Target, dihydrofolate reductase from Kosmotoga: MKISIVAVNSVNGLISRDSDYDVDWSSPDDRKFFKKITTSAGVVIFGRRTFETIGKPLPKRLNVILTRTPEKFHSTENLLFTNDEPEILISKIGRLGFKHIVIGGGREIYTLFLKNKLVTDIYLSIEPIILKGKVTMLNVEELNNDIRLELEELLKLSKNTLVVHYTIPENRVRELFSP

Starting design, a 75-residue minibinder: MSEPEKVLIAFFKAAGLDPDEVFSPDPDPSDDELVEALEKALRKYLPDNTSDAQFLRVAILRGAREYLEQRREQQ

The site ran mainly from P70 to F98 of the target. It combined polar loops (H74 to N78, and N83 and D84), a strand carrying L80, F81 and T82, and a helix presenting K92, R95 and L96. The binder met it mostly with its third helix, from S51 to R65, along with E39 and R43 in its second helix and N49 in a loop. All structures and outcomes here came from computation, and none was measured in a lab. Each trial was built on the baseline, meaning the best design up to that point, and compared with it.

Trial 1 made Q54→M and F55→L, and the baseline was by far the better predicted binder of the two. Both positions lay in the third helix. The binder's Q54 had hydrogen-bonded to the target's S75 and to the backbone of P70 and S75, while its F55 lay against L80, K92 and L96. The variant could not be placed reliably, so its contacts were unknown. Losing an amide and an aromatic ring together may have weakened two neighboring anchors.

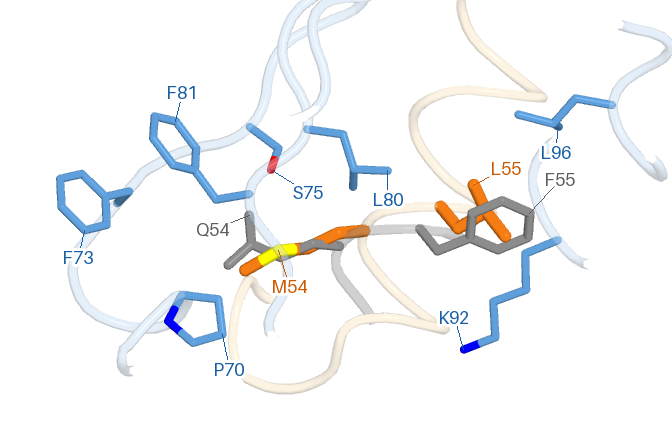
Q54→M and F55→L near target P70, S75, L80, K92 and L96, with old side chains in gray, new ones in orange and target residues in blue. Each close-up shows one of several predicted models, with close polar atoms joined by dashes; the discussion ignores those that don't recur across predictions.

Trial 2 combined V35→L and F55→W, and the binder ended up with much weaker predicted binding. Position 35, in the second helix, only grazed the target's E77 with either side chain. W55 kept the phenylalanine's partners, added L89 and I93, and hydrogen-bonded to D84, but the binder's S51 lost its bonds to N83. The larger ring may have gained its reach at the expense of that polar anchor.

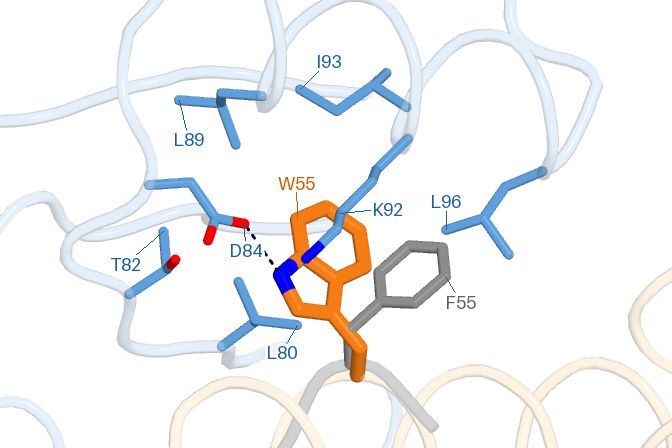
F55→W among target L80, D84, L89, K92, I93 and L96.

Trial 3 paired Q54→F with F55→M, which was strongly detrimental to modelled binding. No dependable pose emerged. Phenylalanine could not have supplied the side-chain hydrogen bonds that Q54 made to the target's S75 loop, and methionine offered L80 and L96 a flexible chain in place of a flat ring. Either could have contributed.

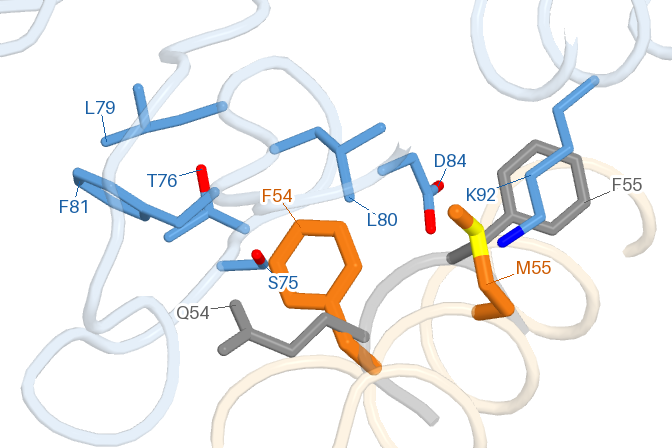
Q54→F and F55→M, laid onto the earlier design's pose, near target S75, L80, F81 and K92.

Trial 4 introduced Q54→W and V58→L, with a very unfavorable effect on predicted binding. W54 gave up the glutamine's bonds, settled against the target's L62, L79 and L80, and bonded to the backbone of T76. L58, a helical turn along, moved from L80 to L62 and L96. The binder shifted, and its S51 traded a bond to T82 for bonds to D84 and K92. The added bulk seemed to force a different fit.

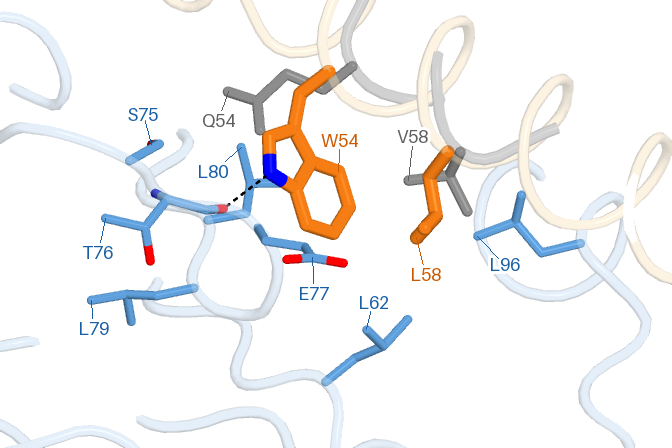
Q54→W and V58→L near target L62, T76, L79, L80 and L96, with the old binder laid onto the new pose.

Trial 5 tried N49→Y and L61→V, and predicted affinity was essentially unchanged. The binder's N49 had bonded to the backbone of the target's E71 and F73, whereas tyrosine only brushed E71. V61, in the third helix, still rested on E77. New hydrogen bonds from the binder's E39 and D48 to H74 may have offset the loss. The baseline stayed in place.

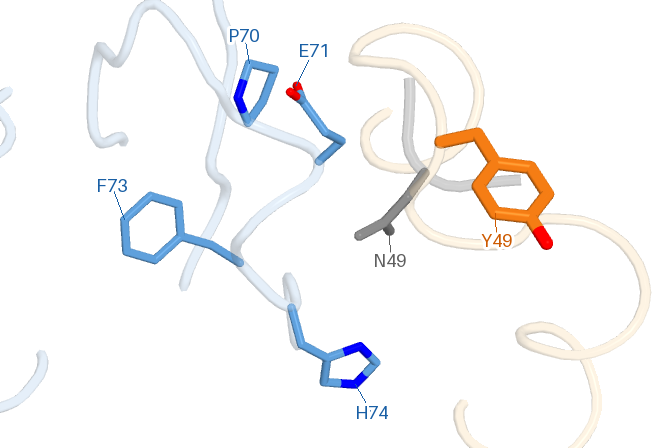
N49→Y beside target P70, E71, F73 and H74.

Trial 6 made E39→A and S51→Q, and the baseline won the predicted comparison by a wide margin. A39 lost the glutamate's contact with the target's T76. Q51 still bonded to T82 and the N83 backbone, but lost the serine's other bond to N83 and leaned on P70 instead of T82. A long side chain may have fitted poorly where the start of the third helix approached the target, though the two mutations were not separated.

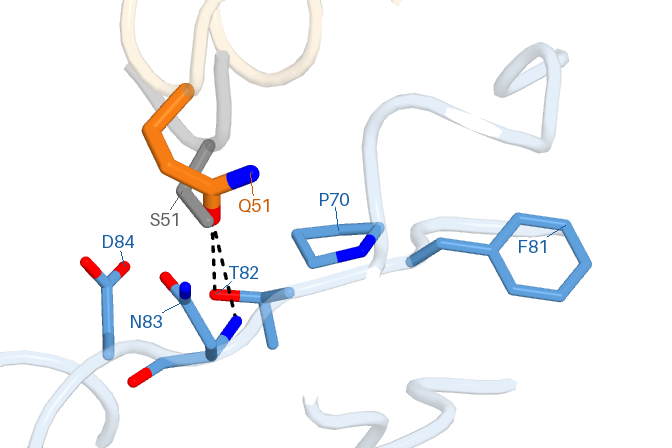
S51→Q near target P70, T82, N83 and D84.

Trial 7 brought in E39→N and Q54→R, which left the binder with weaker expected binding. N39 only skimmed the target's S75 and T76. R54 lay against P70 and bonded to the F81 backbone, abandoning S75, while the binder's S51 lost its hold on T82. Arginine was polar, but perhaps too long to substitute for an amide here.

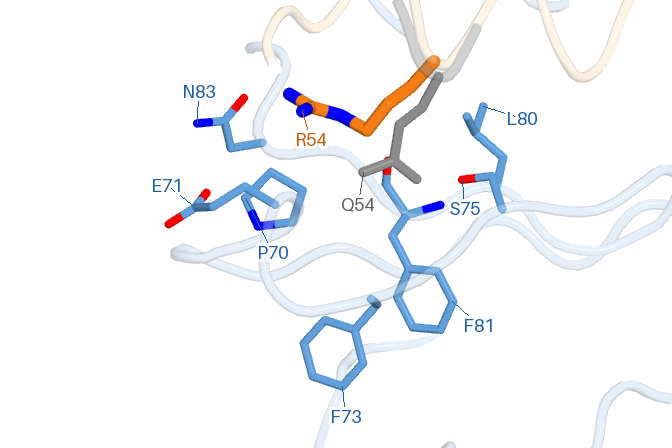
Q54→R near target P70, S75, L80 and F81.

Trial 8 tested L61→W with R65→E, a pair predicted to be detrimental to binding. W61 sat against the target's E77, as leucine had. The binder's R65 had formed a salt bridge with that glutamate, and E65 made no lasting contact. Reversing the charge near an acid was a plausible cause, although S51 also lost its bonds to the target's N83.

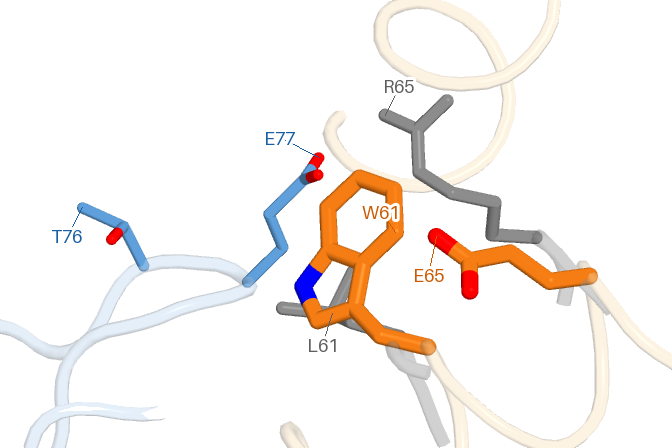
L61→W and R65→E beside target T76 and E77.

Trial 9 made F55→Y and R62→K, and the computed effect on binding was unfavorable. Y55 bonded to the target's D84 and gained T82 and L89, but left L96. In the same helix, R62 had rested on E77 and bonded to N78, whereas K62 lay against F98 alone. The hydroxyl may have drawn the ring away from L96, and lysine lacked arginine's broad hydrogen-bonding group.

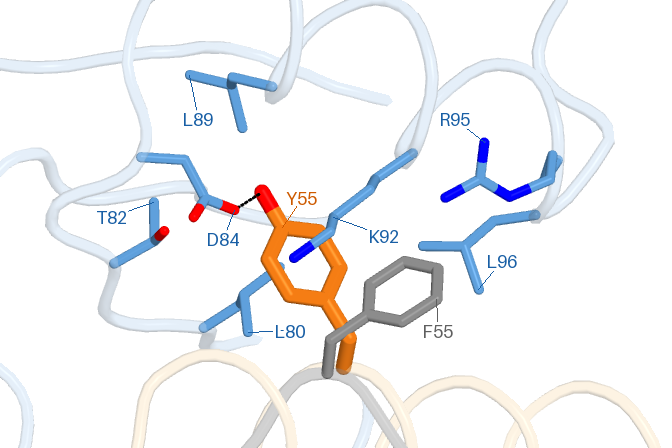
F55→Y among target L80, T82, D84, L89, K92 and L96.

Trial 10 combined V35→T with Q54→M, and predicted affinity fell sharply. The variant had no trustworthy pose. The binder's V35 had been marginal to the interface and F55 was intact this time, so suspicion fell on the lost amide at 54. An effect of threonine on the second helix could not be excluded.

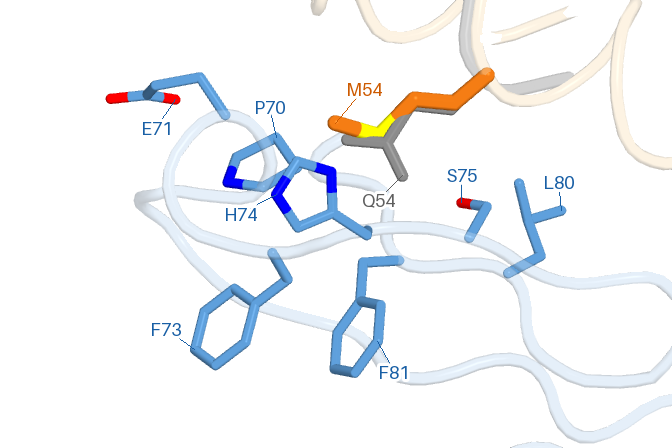
Q54→M near target P70, F73, S75, L80 and F81.

Trial 11 paired V35→L with E39→D, and neither variant nor baseline was clearly the better predicted binder. L35 remained at the fringe of the target's E77, and the shorter D39 lost T76 and only brushed S75. That T76 contact appeared dispensable. The tolerance of V35→L here also pointed toward W55 as the problem in trial 2. The baseline was kept.

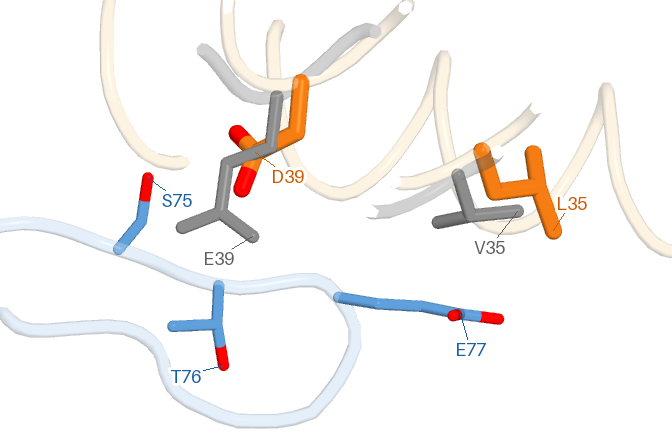
E39→D and V35→L near target S75, T76 and E77.

Trial 12 used Q54→M and L61→F, and modelled binding ended up far weaker. M54 touched the target's S75 and L80 without any hydrogen bonds, while F61 stayed on E77. The pose moved, and the binder's N49 and S51 no longer rested on E71 and T82. Methionine at 54 had now accompanied large losses with three different partners, suggesting that nonpolar contact could not replace the amide's bonds.

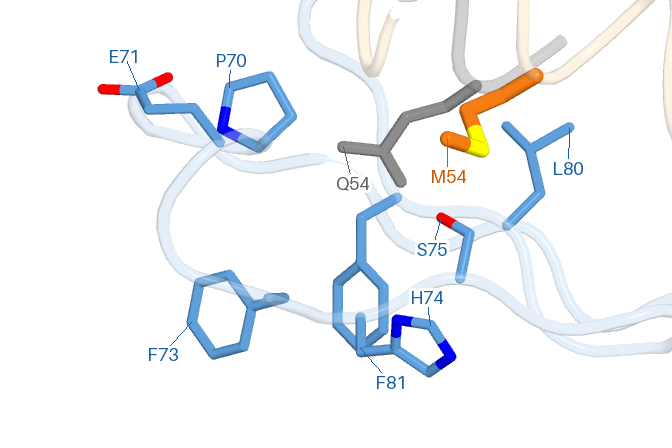
Q54→M beside target P70, F73, S75 and L80.

Trial 13 made S51→Q and A59→L, which was highly detrimental to predicted binding. Q51 bonded to the target's T82, N83 and D84 and lay against P70 and T82. L59, in the third helix, pressed on L96, which alanine had scarcely reached. These richer contacts did not explain the loss. The mutation shared with trial 6 was S51→Q, again hinting that this position needed a small side chain.

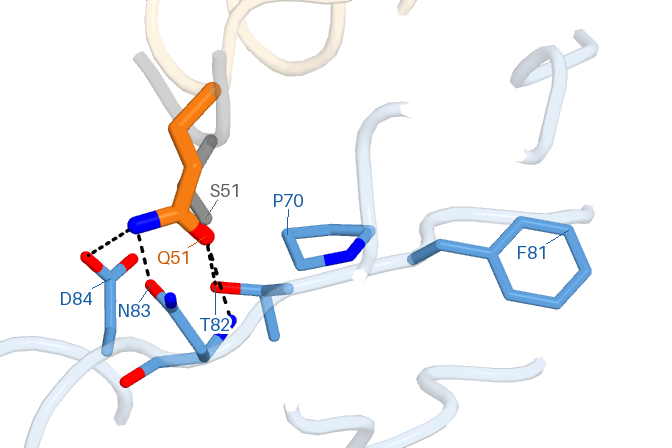
S51→Q beside target P70, T82, N83 and D84.

Trial 14 introduced F23→L and P29→K, with a favorable effect on predicted binding. Both were binder loop positions with no persistent target contact before or after. Elsewhere, the binder's E3 and P4 came to rest on the target's R95 and L96, and F55 reached L89. The loop may have changed how the helices settled, but similar contacts had appeared in losing variants, so the cause was unclear. Both mutations were carried into the new baseline.

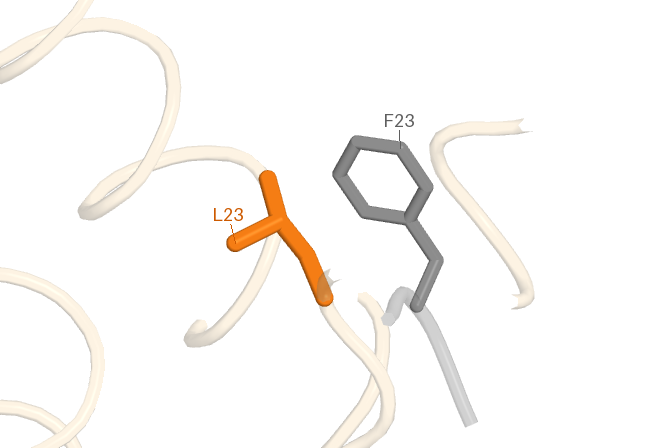
F23→L, with the old binder laid onto the new pose and no target residue close enough to draw.

Trial 15 tried Q54→N and A59→M, and predicted affinity improved. In the current baseline, Q54 had bonded to the backbone of the target's P70, F73 and F81. N54 kept the F81 bond and gained one to S75, while M59 made a firm contact with L96. The binder's F55 left L80, L89 and I93 for R95, its E3 formed a salt bridge with R95, and its E39 bonded to H74. A shorter amide plausibly suited the polar loop and a flexible hydrophobic chain suited L96, but neither could take sole credit. This pair was also carried forward.

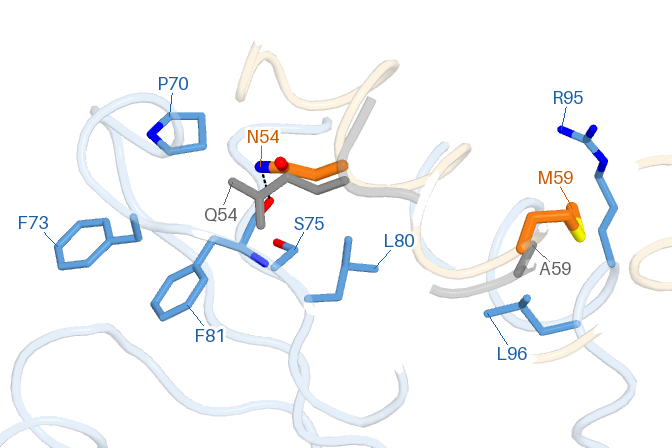
Q54→N and A59→M near target S75, F81, R95 and L96.

Trial 16 made F12→M and R43→A, and the new variant and the baseline came out about level in predicted binding. Position 12, in the first helix, stayed clear of the target. The binder's R43 had touched and hydrogen-bonded to the target's H74, and alanine did neither, so that interaction seemed to contribute little. Neither mutation was kept.

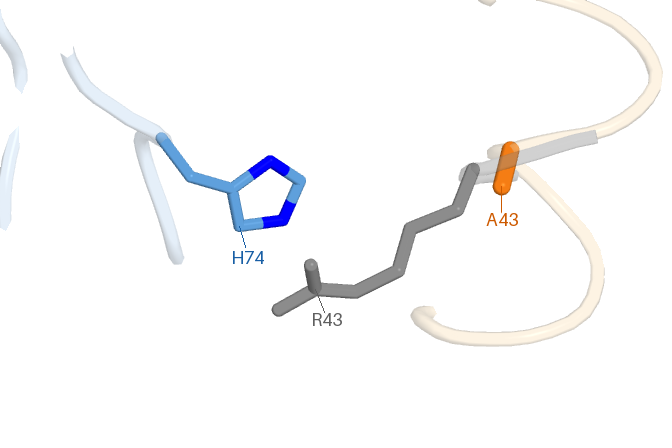
R43→A beside target H74.

Trial 17 combined E5→Q and T50→S, and the binder was expected to bind about as well as before. Neither position 5 in the first helix nor position 50 in the loop held a contact with the target, which fitted their tolerance of conservative changes. The baseline stood.

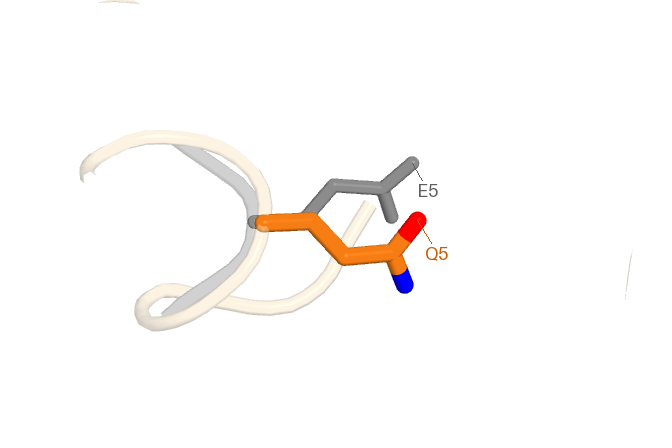
E5→Q, with no target residue close enough to draw.

Trial 18 paired P27→S with L68→A, which was neutral for predicted binding. Neither the loop position nor the one late in the third helix engaged the target. The binder's R65 gained some contact with the target's E77 and its V58 lost L96, to no clear net effect. These mutations were not adopted.

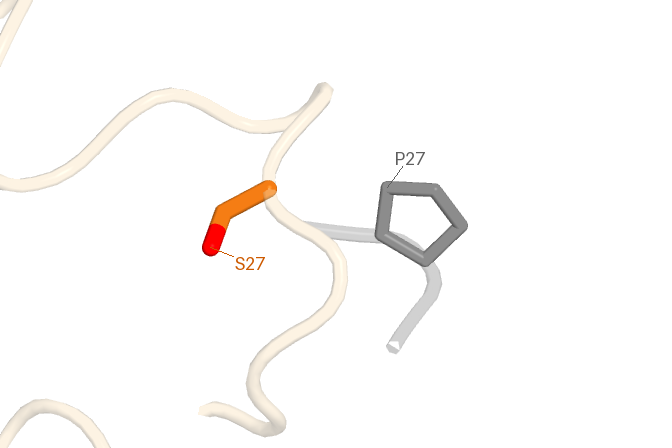
P27→S, with the old binder laid onto the new pose and no target residue close enough to draw.

The best design overall came from trial 15 and carried F23→L, P29→K, Q54→N and A59→M. It had a confidently modelled interface and was predicted to bind far better than the start.

Final design: MSEPEKVLIAFFKAAGLDPDEVLSPDPDKSDDELVEALEKALRKYLPDNTSDANFLRVMILRGAREYLEQRREQQ

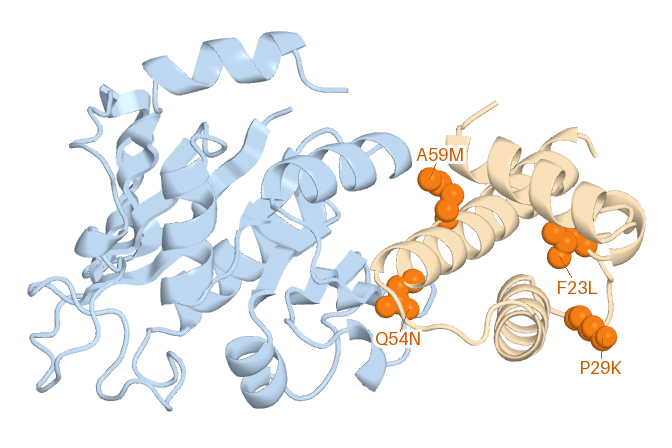
The whole final complex, with the target in pale blue, the binder in pale orange and the side chains that differ from the start as orange spheres.

For this target, the predictions favored a binder whose third helix combined compact polar anchors with moderate hydrophobic bulk, although paired mutations made each preference an inference. The anchors were a small serine at binder position 51, bonding to the target's T82 and N83, and an amide at 54, bonding to S75 and nearby backbone. The binder's F55, V58 and M59 covered the target's L96, with V58 also on L80. Charged partners flanked this patch: the binder's R62 and R65 faced E77 and N78, its D52 met K92, and its E3 met R95. Binder positions 35, 39, 43, 49 and 61 each tolerated at least one replacement.

The predictions argued against hydrophobic or long side chains at 54, glutamine at 51, replacing the phenylalanine at 55, and an acid at 65. Extra contacts alone were a poor guide, and larger side chains often came with a disturbed hold on the target's S75, T82 or N83.